Client: Which surface of the target does this minibinder cover? The target is a DUF309 domain-containing protein from Bdellovibrionota.

Target sequence: MDNAKHRAYDVPMINRYTTKELPLYAHIPGETPHPKKSGGHSEGVPDPVTQEINDSNWQTHEDYLYGVDLFNLKFYWESHVWWEAVWKACPKGPERDFIQGLIKVSAAALKSRMNEADIAKDHALRAHELMAAKFVSQQSAFGVSSHWWNTIKTTHDEPLELSFE

Starting binder, 73 residues: MSPLQRRLRELARRYREARRSQEALARFHRELHRAARAGDQGAADVARILLALQRIGPLPDPDTLERYVEAYR

Folding the sequences together gives this model.
Amino acid sequence: MDNAKHRAYDVPMINRYTTKELPLYAHIPGETPHPKKSGGHSEGVPDPVTQEINDSNWQTHEDYLYGVDLFNLKFYWESHVWWEAVWKACPKGPERDFIQGLIKVSAAALKSRMNEADIAKDHALRAHELMAAKFVSQQSAFGVSSHWWNTIKTTHDEPLELSFE
Amino acid sequence: MSPLQRRLRELARRYREARRSQEALARFHRELHRAARAGDQGAADVARILLALQRIGPLPDPDTLERYVEAYR
């Protein structure tokens, strides 16, 4: 809860699934410093390496959930990095394709922020296709609802936040 | 003016200047992050405000940051 002394500015509450520290800025290619180059927020930090995700571990998969926190807070470049680590850890199959779809939604959202709407739309459509296998017999996958999945085709600008019940 | 308010105003002006180049912006964010981790309340508050403004648009506007800082108590 904010100190009463600070109420003149009302910061929106952001629902988070991890306690991992956020990067100080969200990277926008061409506008902000590249995170891995000199002075960037991840200078000298190796890319993450993590474990595979599956139906039995996603609720406690901290790196997947950190990717969700980043995505919901509009750190789309950074969510791409963390979800890519999850993707790399997955064997071929619908779980890997699902994470690749999330990566493409994050890329679409980033392109939308860069005013590249045609590319953003293309990425979102391909993301929808990649995620489809997990929704053949399920109404949710890794906390993501089939409803949210269907919205990524019709979102005008940026995707809706991911919210887990 | 309180010490906190003076610090917030200083950081908002530095953000405006930093927006002039990617190198300056990198330096600003590195220094802001370092200060916030060291317990600088003004740096922590500016970081939170910038995070909130990021939801509105891709690169927070310096005029908007300055207005938010001026309304800060």
């Amino acid at each position: 809860m904010d100190n009463a002394k600070h109420r003149a500015y009302d910061v929106p509450m952001i629902n988070r699934y991890t306690t991992k520290e956020l990067p100080l800025y969200a990277h926008i290619p061409g506008e902000t410093p590249h995170p891995k180059k000199s002075g960037g927020h991840s200078e000298g930090v190796p890319d993450p390496v993590t474990q595979e995700i599956n139906d039995s571990n996603w609720q406690t998969h901290e790196d997947y959930l950190y990717g969700v926190d980043l995505f919901n807070l509009k750190f789309y470049w950074e969510s791409h990095v963390w979800w890519e680590a999850v993707w790399k850890a997955c064997p071929k199959g619908p779980e890997r394709d699902f994470i690749q779809g999330l990566i493409k939604v994050s890329a679409a959202a980033l392109k939308s922020r860069m005013n590249e709407a045609d590319i953003a739309k293309d990425h979102a459509l391909r993301a929808h296709e990649l995620m489809a296998a997990k929704f053949v017999s399920q109404q949710s996958a890794f906390g993501v609802s089939s409803h949210w999945w269907n919205t990524i085709k019709t979102t005008h600008d940026e995707p809706l936040e991911l919210s887990f019940e | 003016m309180s010490p906190l308010q003076r610090r917030l105003r200083e950081l908002a002006r530095r953000y405006r200047e930093a927006r002039r180049s990617q190198e300056a912006l990198a330096r600003f964010h590195r220094e802001l992050h370092r200060a916030a981790r060291a317990g600088d309340q003004g740096a922590a508050d500016v970081a939170r405000i910038l995070l909130a403004l990021q939801r509105i648009g891709p690169l927070p506007d310096p005029d908007t940051l300055e207005r938010y800082v001026e309304a800060y108590r």

Consultant: Mostly loops. The binder's second helix lies along the target stretch from Glu21 to Gly39, while its third helix reaches Leu73, Lys74, Phe75 and Arg113. All structures and binding outcomes here are computed, not measured.

Client: Does A26G/R37K improve the fit to the target?

Consultant: Yes, predicted binding improves greatly. In helix 2, Ala26 rests against target Pro33 and Gly39, whereas glycine only grazes Pro33. Lys37 keeps arginine's salt bridge to target Glu21, which binder His33 now touches too. Losing a methyl group may let the helix settle, but either substitution could be responsible. This candidate becomes the template, the design we build on and compare against.

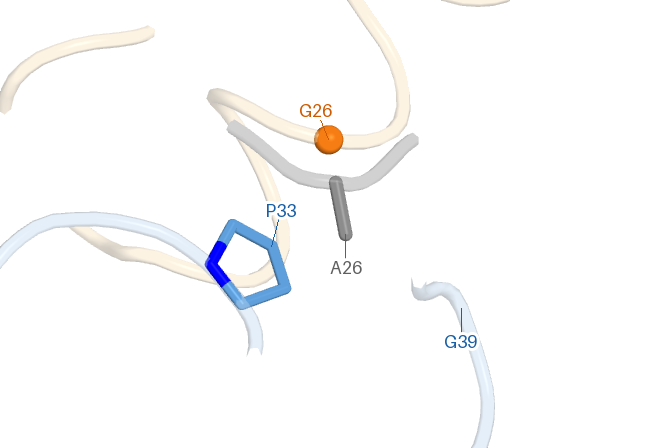
A26G beside target Pro33 and Gly39, with the old side chain gray, the new one orange and target residues blue. Here and below, any dashes link polar atoms that lie close in one sampled model; the text goes by what most predictions agree on, which may be fewer bonds.

Client: In which direction does K37Y push binding?

Consultant: Sharply downward in the prediction. No reliable bound arrangement emerges. Neutral tyrosine cannot replace lysine's salt bridge to target Glu21, which suggests that the positive charge shared by lysine and arginine matters.

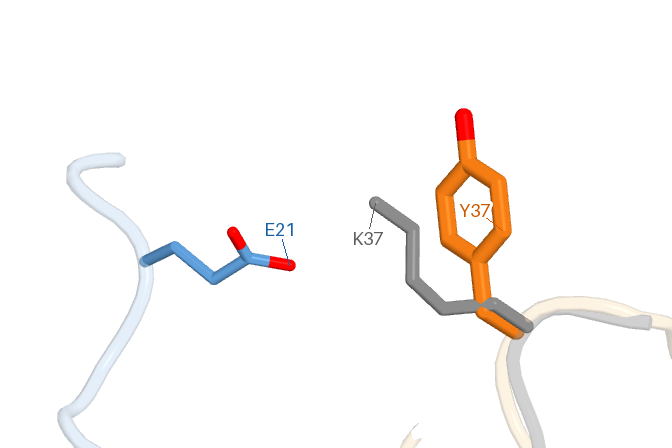
K37Y overlaid on the template's pose, near target Glu21.

Client: True or false: L59V would cost the binder some binding.

Consultant: False; it is predicted to gain. Leucine in this loop contacts target Glu31, while the shorter, branched valine also meets Ile28. Binder Gln54 gains a hydrogen bond to the target's Ala26 backbone, and the binder's Arg55 backbone bonds to target Arg113, so valine may seat the neighbouring helix better. It joins the template.

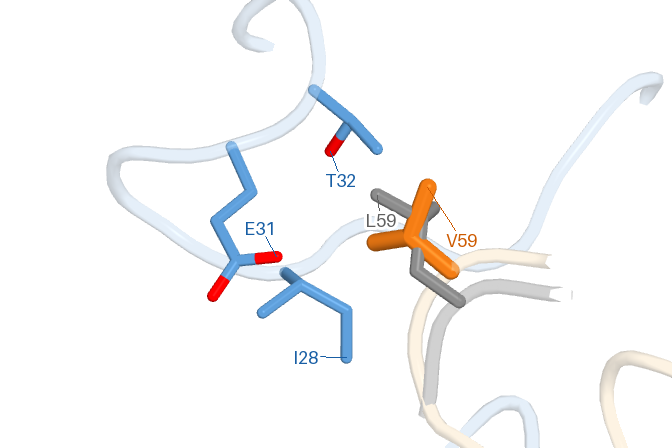
L59V with target Ile28, Glu31 and Thr32.

Client: Is complex formation favoured or disfavoured by R30D/I49V?

Consultant: Strongly disfavoured, as modelled. Arg30 lies against target Leu24 and hydrogen-bonds to the Gly40 backbone; the short, acidic aspartate hardly reaches Leu24. Val49 gives up isoleucine's contact with target Tyr9, and binder His33 loses a hydrogen bond to target Glu21. Either substitution could account for the loss.

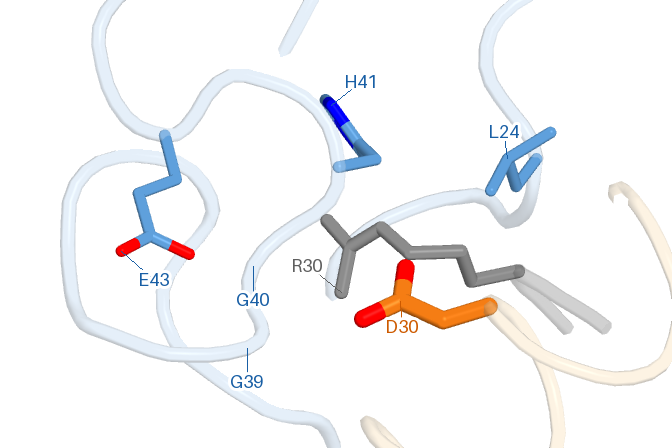
R30D with target Leu24, Gly39, Gly40 and Glu43.

Client: Does R73K give better affinity than the template has?

Consultant: No, computed affinity is about equal. The binder's terminal arginine has no lasting target contact, and lysine merely brushes target Ala4 and Ala8. The template keeps arginine.

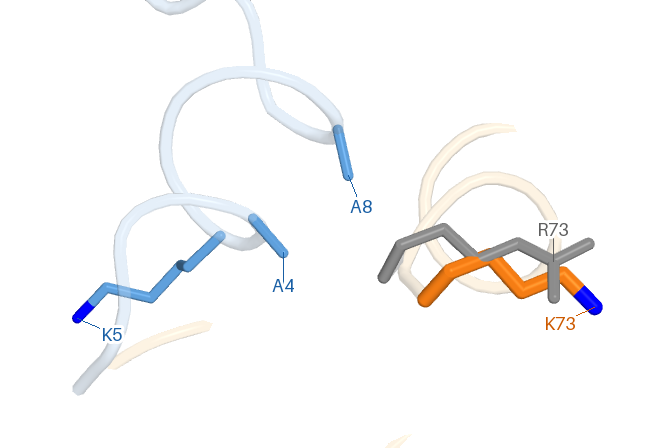
R73K near target Ala4, Lys5 and Ala8.

Client: Briefly: D45E/R73E and binding?

Consultant: No appreciable predicted effect, so neither is kept. Position 45 has no steady partner with either acid, and Glu73 only skims target Lys5. Binder Arg30 loses its bond to the target's Gly40 backbone at no evident cost.

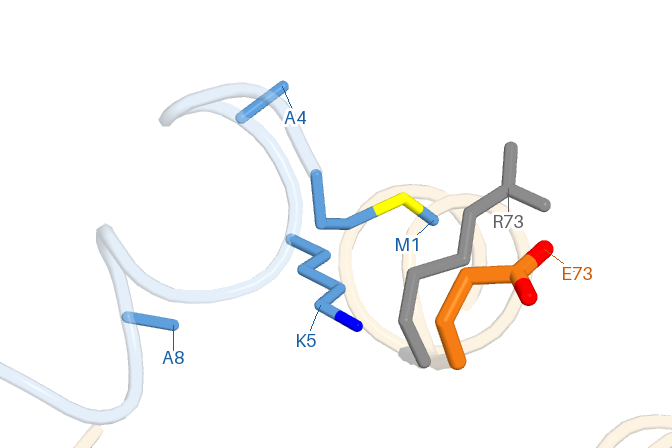
R73E near target Met1, Ala4, Lys5 and Ala8.

Client: Does H33N/A71E improve complementarity at the interface?

Consultant: Yes, modelled binding improves, and both enter the template. Asn33 keeps histidine's contact with target Leu24 but leaves Glu21, while binder Arg30 gains contact with target Gly39. Position 71, in helix 4, stays marginal near target Tyr9. These contacts do not clearly explain the gain.

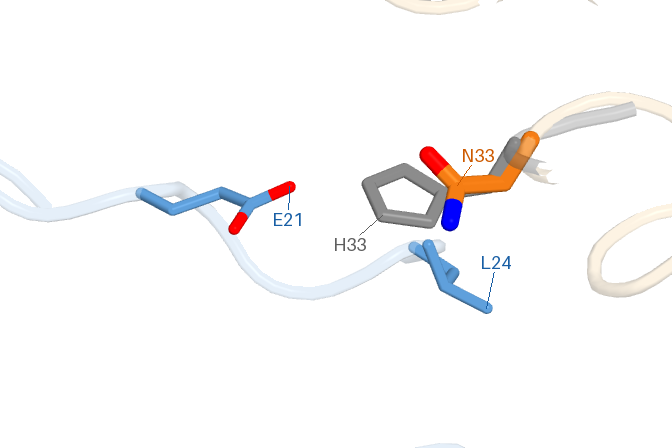
H33N with target Glu21 and Leu24.

Client: Which way does Q22P/H29F/V46L/G57F move binding?

Consultant: Predicted binding stays about level, and the template stands. Pro22 still lies against target Glu31, Thr32 and Pro33, and Phe29 against Leu24 and Tyr25, but their nonpolar side chains forfeit hydrogen bonds to the Gly30 and Leu24 backbones. Positions 46 and 57 have little or no contact. Binder Arg55 also loses its salt bridge to target Glu161. Why these losses cost so little is unclear.

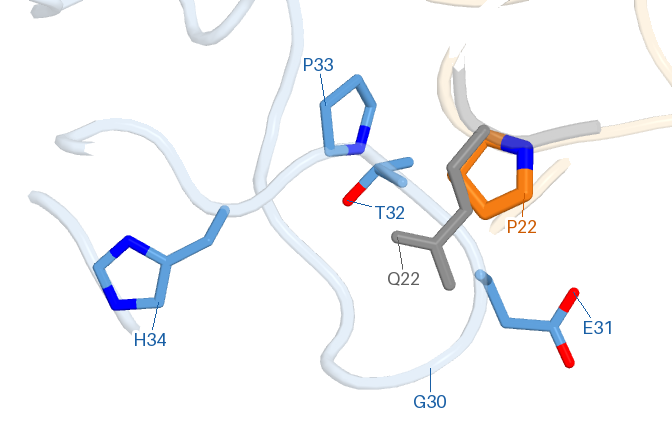
Q22P along target Gly30 to His34.

Client: True or false: Q22L/R48Y/I56R/P58G would sacrifice some binding.

Consultant: False; computed binding rises, and all four are carried forward. Where Arg48 has no steady partner, Tyr48 lays its ring against target Val11 and Met13 and hydrogen-bonds to the Val11 backbone. Leu22 still covers target Glu31 to Pro33, without glutamine's bond to Gly30. Arg56, like isoleucine, only grazes target Arg113, and Gly58 gives up most of proline's contact with Ile28 and Arg113. The tyrosine is a plausible contributor, but its effect is not isolated.

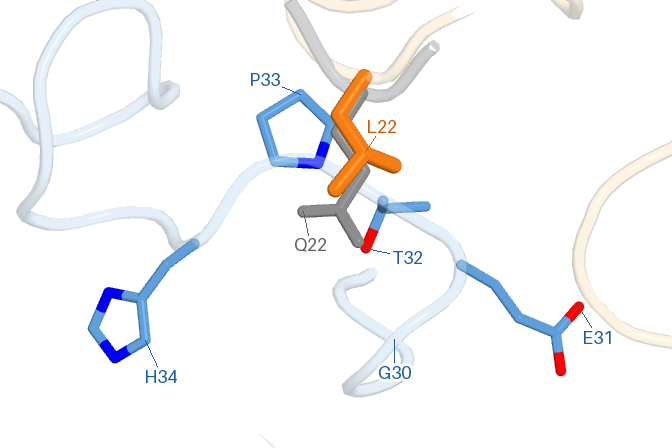
Q22L along target Gly30 to His34.

Client: Does G58E favour or disfavour the complex?

Consultant: It heavily disfavours it in the prediction. Glycine lightly touches target Ile28 and Arg113; glutamate brushes only Ile28 and forms no salt bridge with the arginine. Perhaps this loop accommodates compact glycine or proline more easily than a projecting side chain.

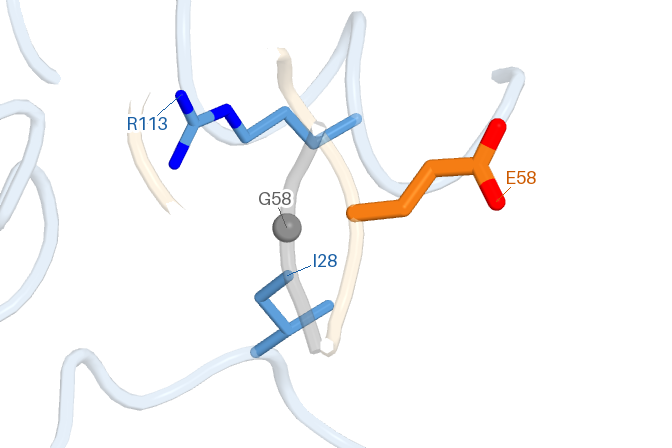
G58E with target Ile28 and Arg113.

Client: Does R30N/R55N beat the template's affinity?

Consultant: No, expected affinity is poorer. Binder Arg30 and Arg55 form salt bridges with target Glu43 and Glu161, respectively. The asparagines still hydrogen-bond to target backbone, but those bridges vanish, as does position 55's packing against target Ile14 and Leu73. Reduced reach and charge probably both contribute.

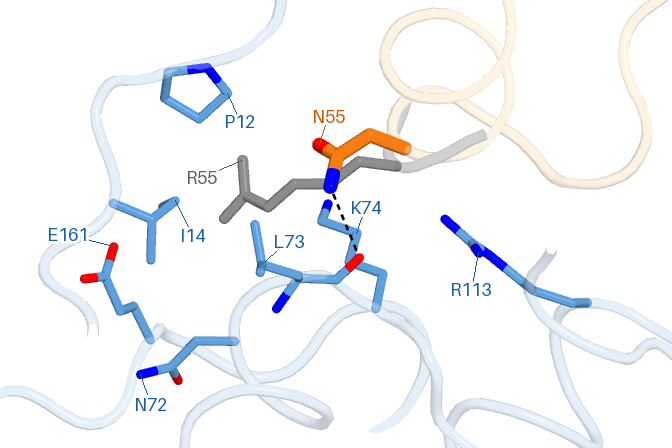
R55N with target Ile14, Leu73, Lys74, Arg113 and Glu161.

Client: In short: I49E/R56F/G58N/Y72M and binding?

Consultant: A severe predicted impairment. Asn58 gains contact with target Ile28 and a bond to the Arg113 backbone. Met72 meets target Arg7, which Glu49 grazes, while Phe56 has no steady partner. Meanwhile helix 2 loses contacts at target Thr32 and Pro33 and a bond to the Leu24 backbone, which may outweigh the additions.

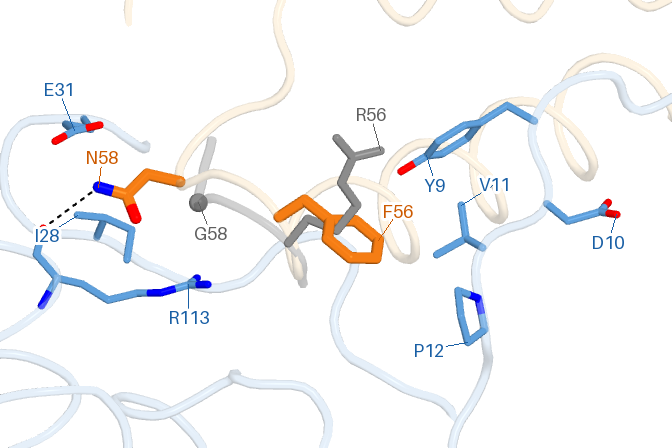
G58N and R56F with target residues including Ile28, Glu31 and Arg113.

Client: Does L22Y make the interface more complementary?

Consultant: No, modelled binding worsens greatly. Tyrosine covers target Glu31 to Pro33 as leucine does, and even bonds to the Gly30 backbone, but binder Leu25 loses target Thr32. The bulky ring may disturb its neighbour's seating; an added hydrogen bond guarantees nothing.

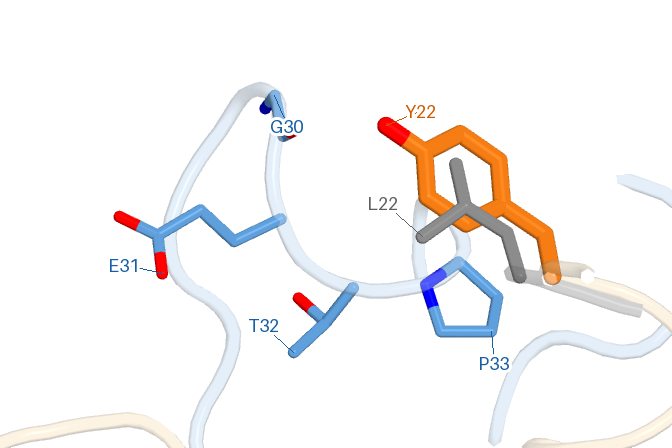
L22Y along target Gly30 to Pro33.

Client: Where does L22H/V59N send binding?

Consultant: Far downward, by prediction, with no dependable pose to inspect. Polar groups replace binder Leu22, which covers target Glu31 to Pro33, and binder Val59, which meets target Ile28 and Glu31. Losing nonpolar packing at either site could explain it.

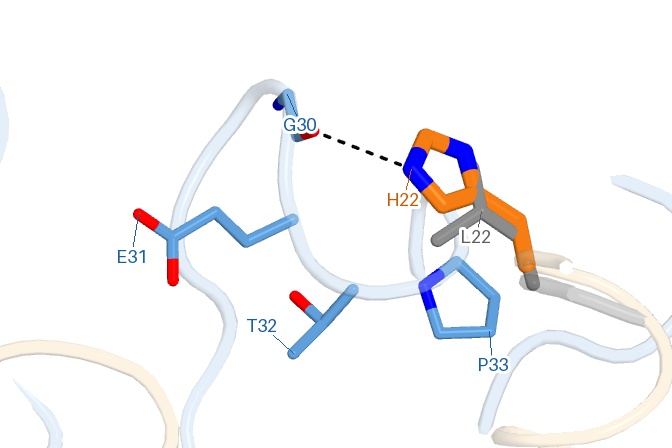
L22H with target Gly30, Glu31, Thr32 and Pro33.

Client: True or false: N33Q/L51R would weaken binding.

Consultant: True, the computed loss is large. Gln33 keeps asparagine's contact with target Leu24. Binder Leu51 sits against the target's Leu22 and Phe75, but arginine loses Phe75, and binder Arg55 loses its bonds to target Asn72 and Glu161. A charge on that hydrophobic patch is the likelier cause.

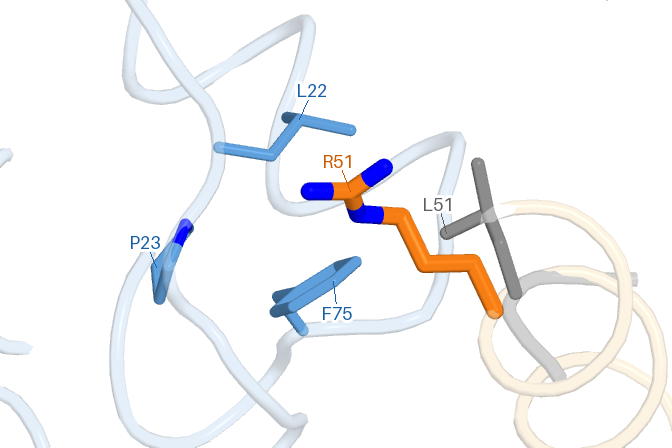
L51R with target Leu22, Pro23 and Phe75.

Client: Is the complex favoured or disfavoured by Q54E/E71D?

Consultant: Greatly disfavoured in the prediction, and the binder cannot be placed reliably. Glu71 has no steady contact in the template, so suspicion falls on position 54. Glutamine there nestles against target Ala26 and Phe75 and bonds to the Ala26 backbone. Glutamate has a similar shape but brings a charge and lacks the amide's hydrogen-bond donor.

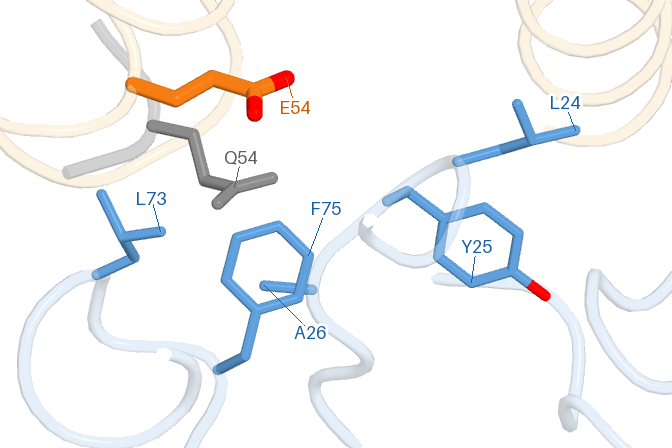
Q54E with target Tyr25, Ala26, Leu73 and Phe75.

Client: Does G58L/V59A offer higher affinity than the template?

Consultant: No, much poorer predicted affinity. Alanine loses valine's contacts with target Ile28 and Glu31, and Leu58 finds no lasting partner. Binder Leu25, His29 and Gln54 also lose interactions, suggesting that this loop helps position both contacting helices.

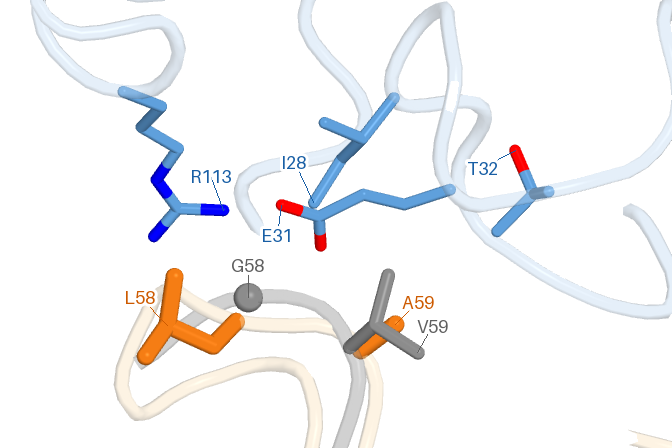
V59A and G58L with target Ile28, Glu31, Thr32 and Arg113.

Client: Briefly: I49G/A52F/Y68P/E70R and binding?

Consultant: It impairs modelled binding. None of these positions steadily contacts the template's target beforehand, and afterwards only Phe52 does, at Met13. The binder shifts, with Leu51 leaving target Leu22 and Val59 leaving target Ile28 and Glu31. Glycine and proline can destabilise helices, which might contribute here.

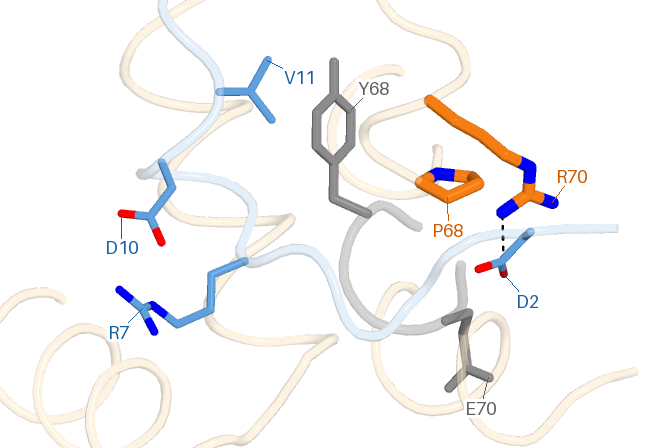
Y68P and E70R with target Asp2, Arg7, Asp10 and Val11.

Client: Does L22P/Q54H improve the match to the target?

Consultant: No, predicted binding is far worse. Pro22 keeps leucine's partners, though binder Leu25 loses target Pro33. His54 adds hydrogen bonds to target Lys74 and Arg113 but drops the bond to the Ala26 backbone. Since Pro22 also appears in a candidate with unchanged predicted binding, histidine is the stronger suspect, although the backgrounds differ.

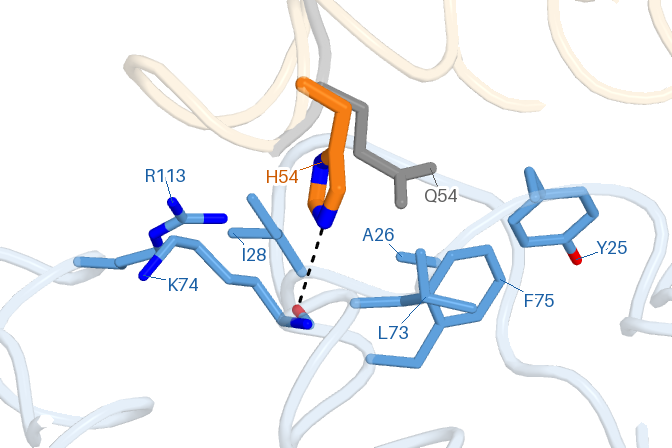
Q54H with target Ala26, Lys74, Phe75 and Arg113.

Client: Which design comes out best overall?

Consultant: The one carrying Q22L/A26G/H33N/R37K/R48Y/I56R/P58G/L59V/A71E. Its predicted binding is far better than the starting design's, and its interface is modelled with confidence.

Final sequence: MSPLQRRLRELARRYREARRSLEALGRFHRELNRAAKAGDQGAADVAYILLALQRRGGVPDPDTLERYVEEYR

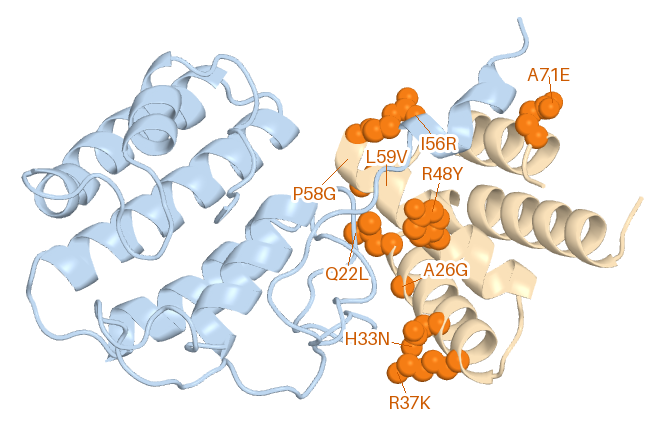
The final complex, with the target pale blue, the binder pale orange and side chains that differ from the start as orange spheres.

Client: So what does this target want from a binder?

Consultant: The predictions favour nonpolar packing flanked by positive charges. Binder Leu22 and Leu25 cover the target loop around Thr32 and Pro33, Leu51 meets target Leu22 and Phe75, Val59 meets target Ile28 and Glu31, and aromatic Tyr48 reaches target Val11 and Met13. Long, basic side chains at 30, 37 and 55 pair with target Glu43, Glu21 and Glu161, respectively. A neutral amide at 54 bonds to the target's Ala26 backbone, while binder His29 and Asn33 rest against target Leu24.

The predictions argue against tyrosine at binder positions 22 or 37 and glutamate at 58. Less certainly, because those substitutions come in groups, they disfavour acids at 30 or 54, histidine at 54, a charge at 51, other projecting side chains at 58, and a smaller or polar residue at 59.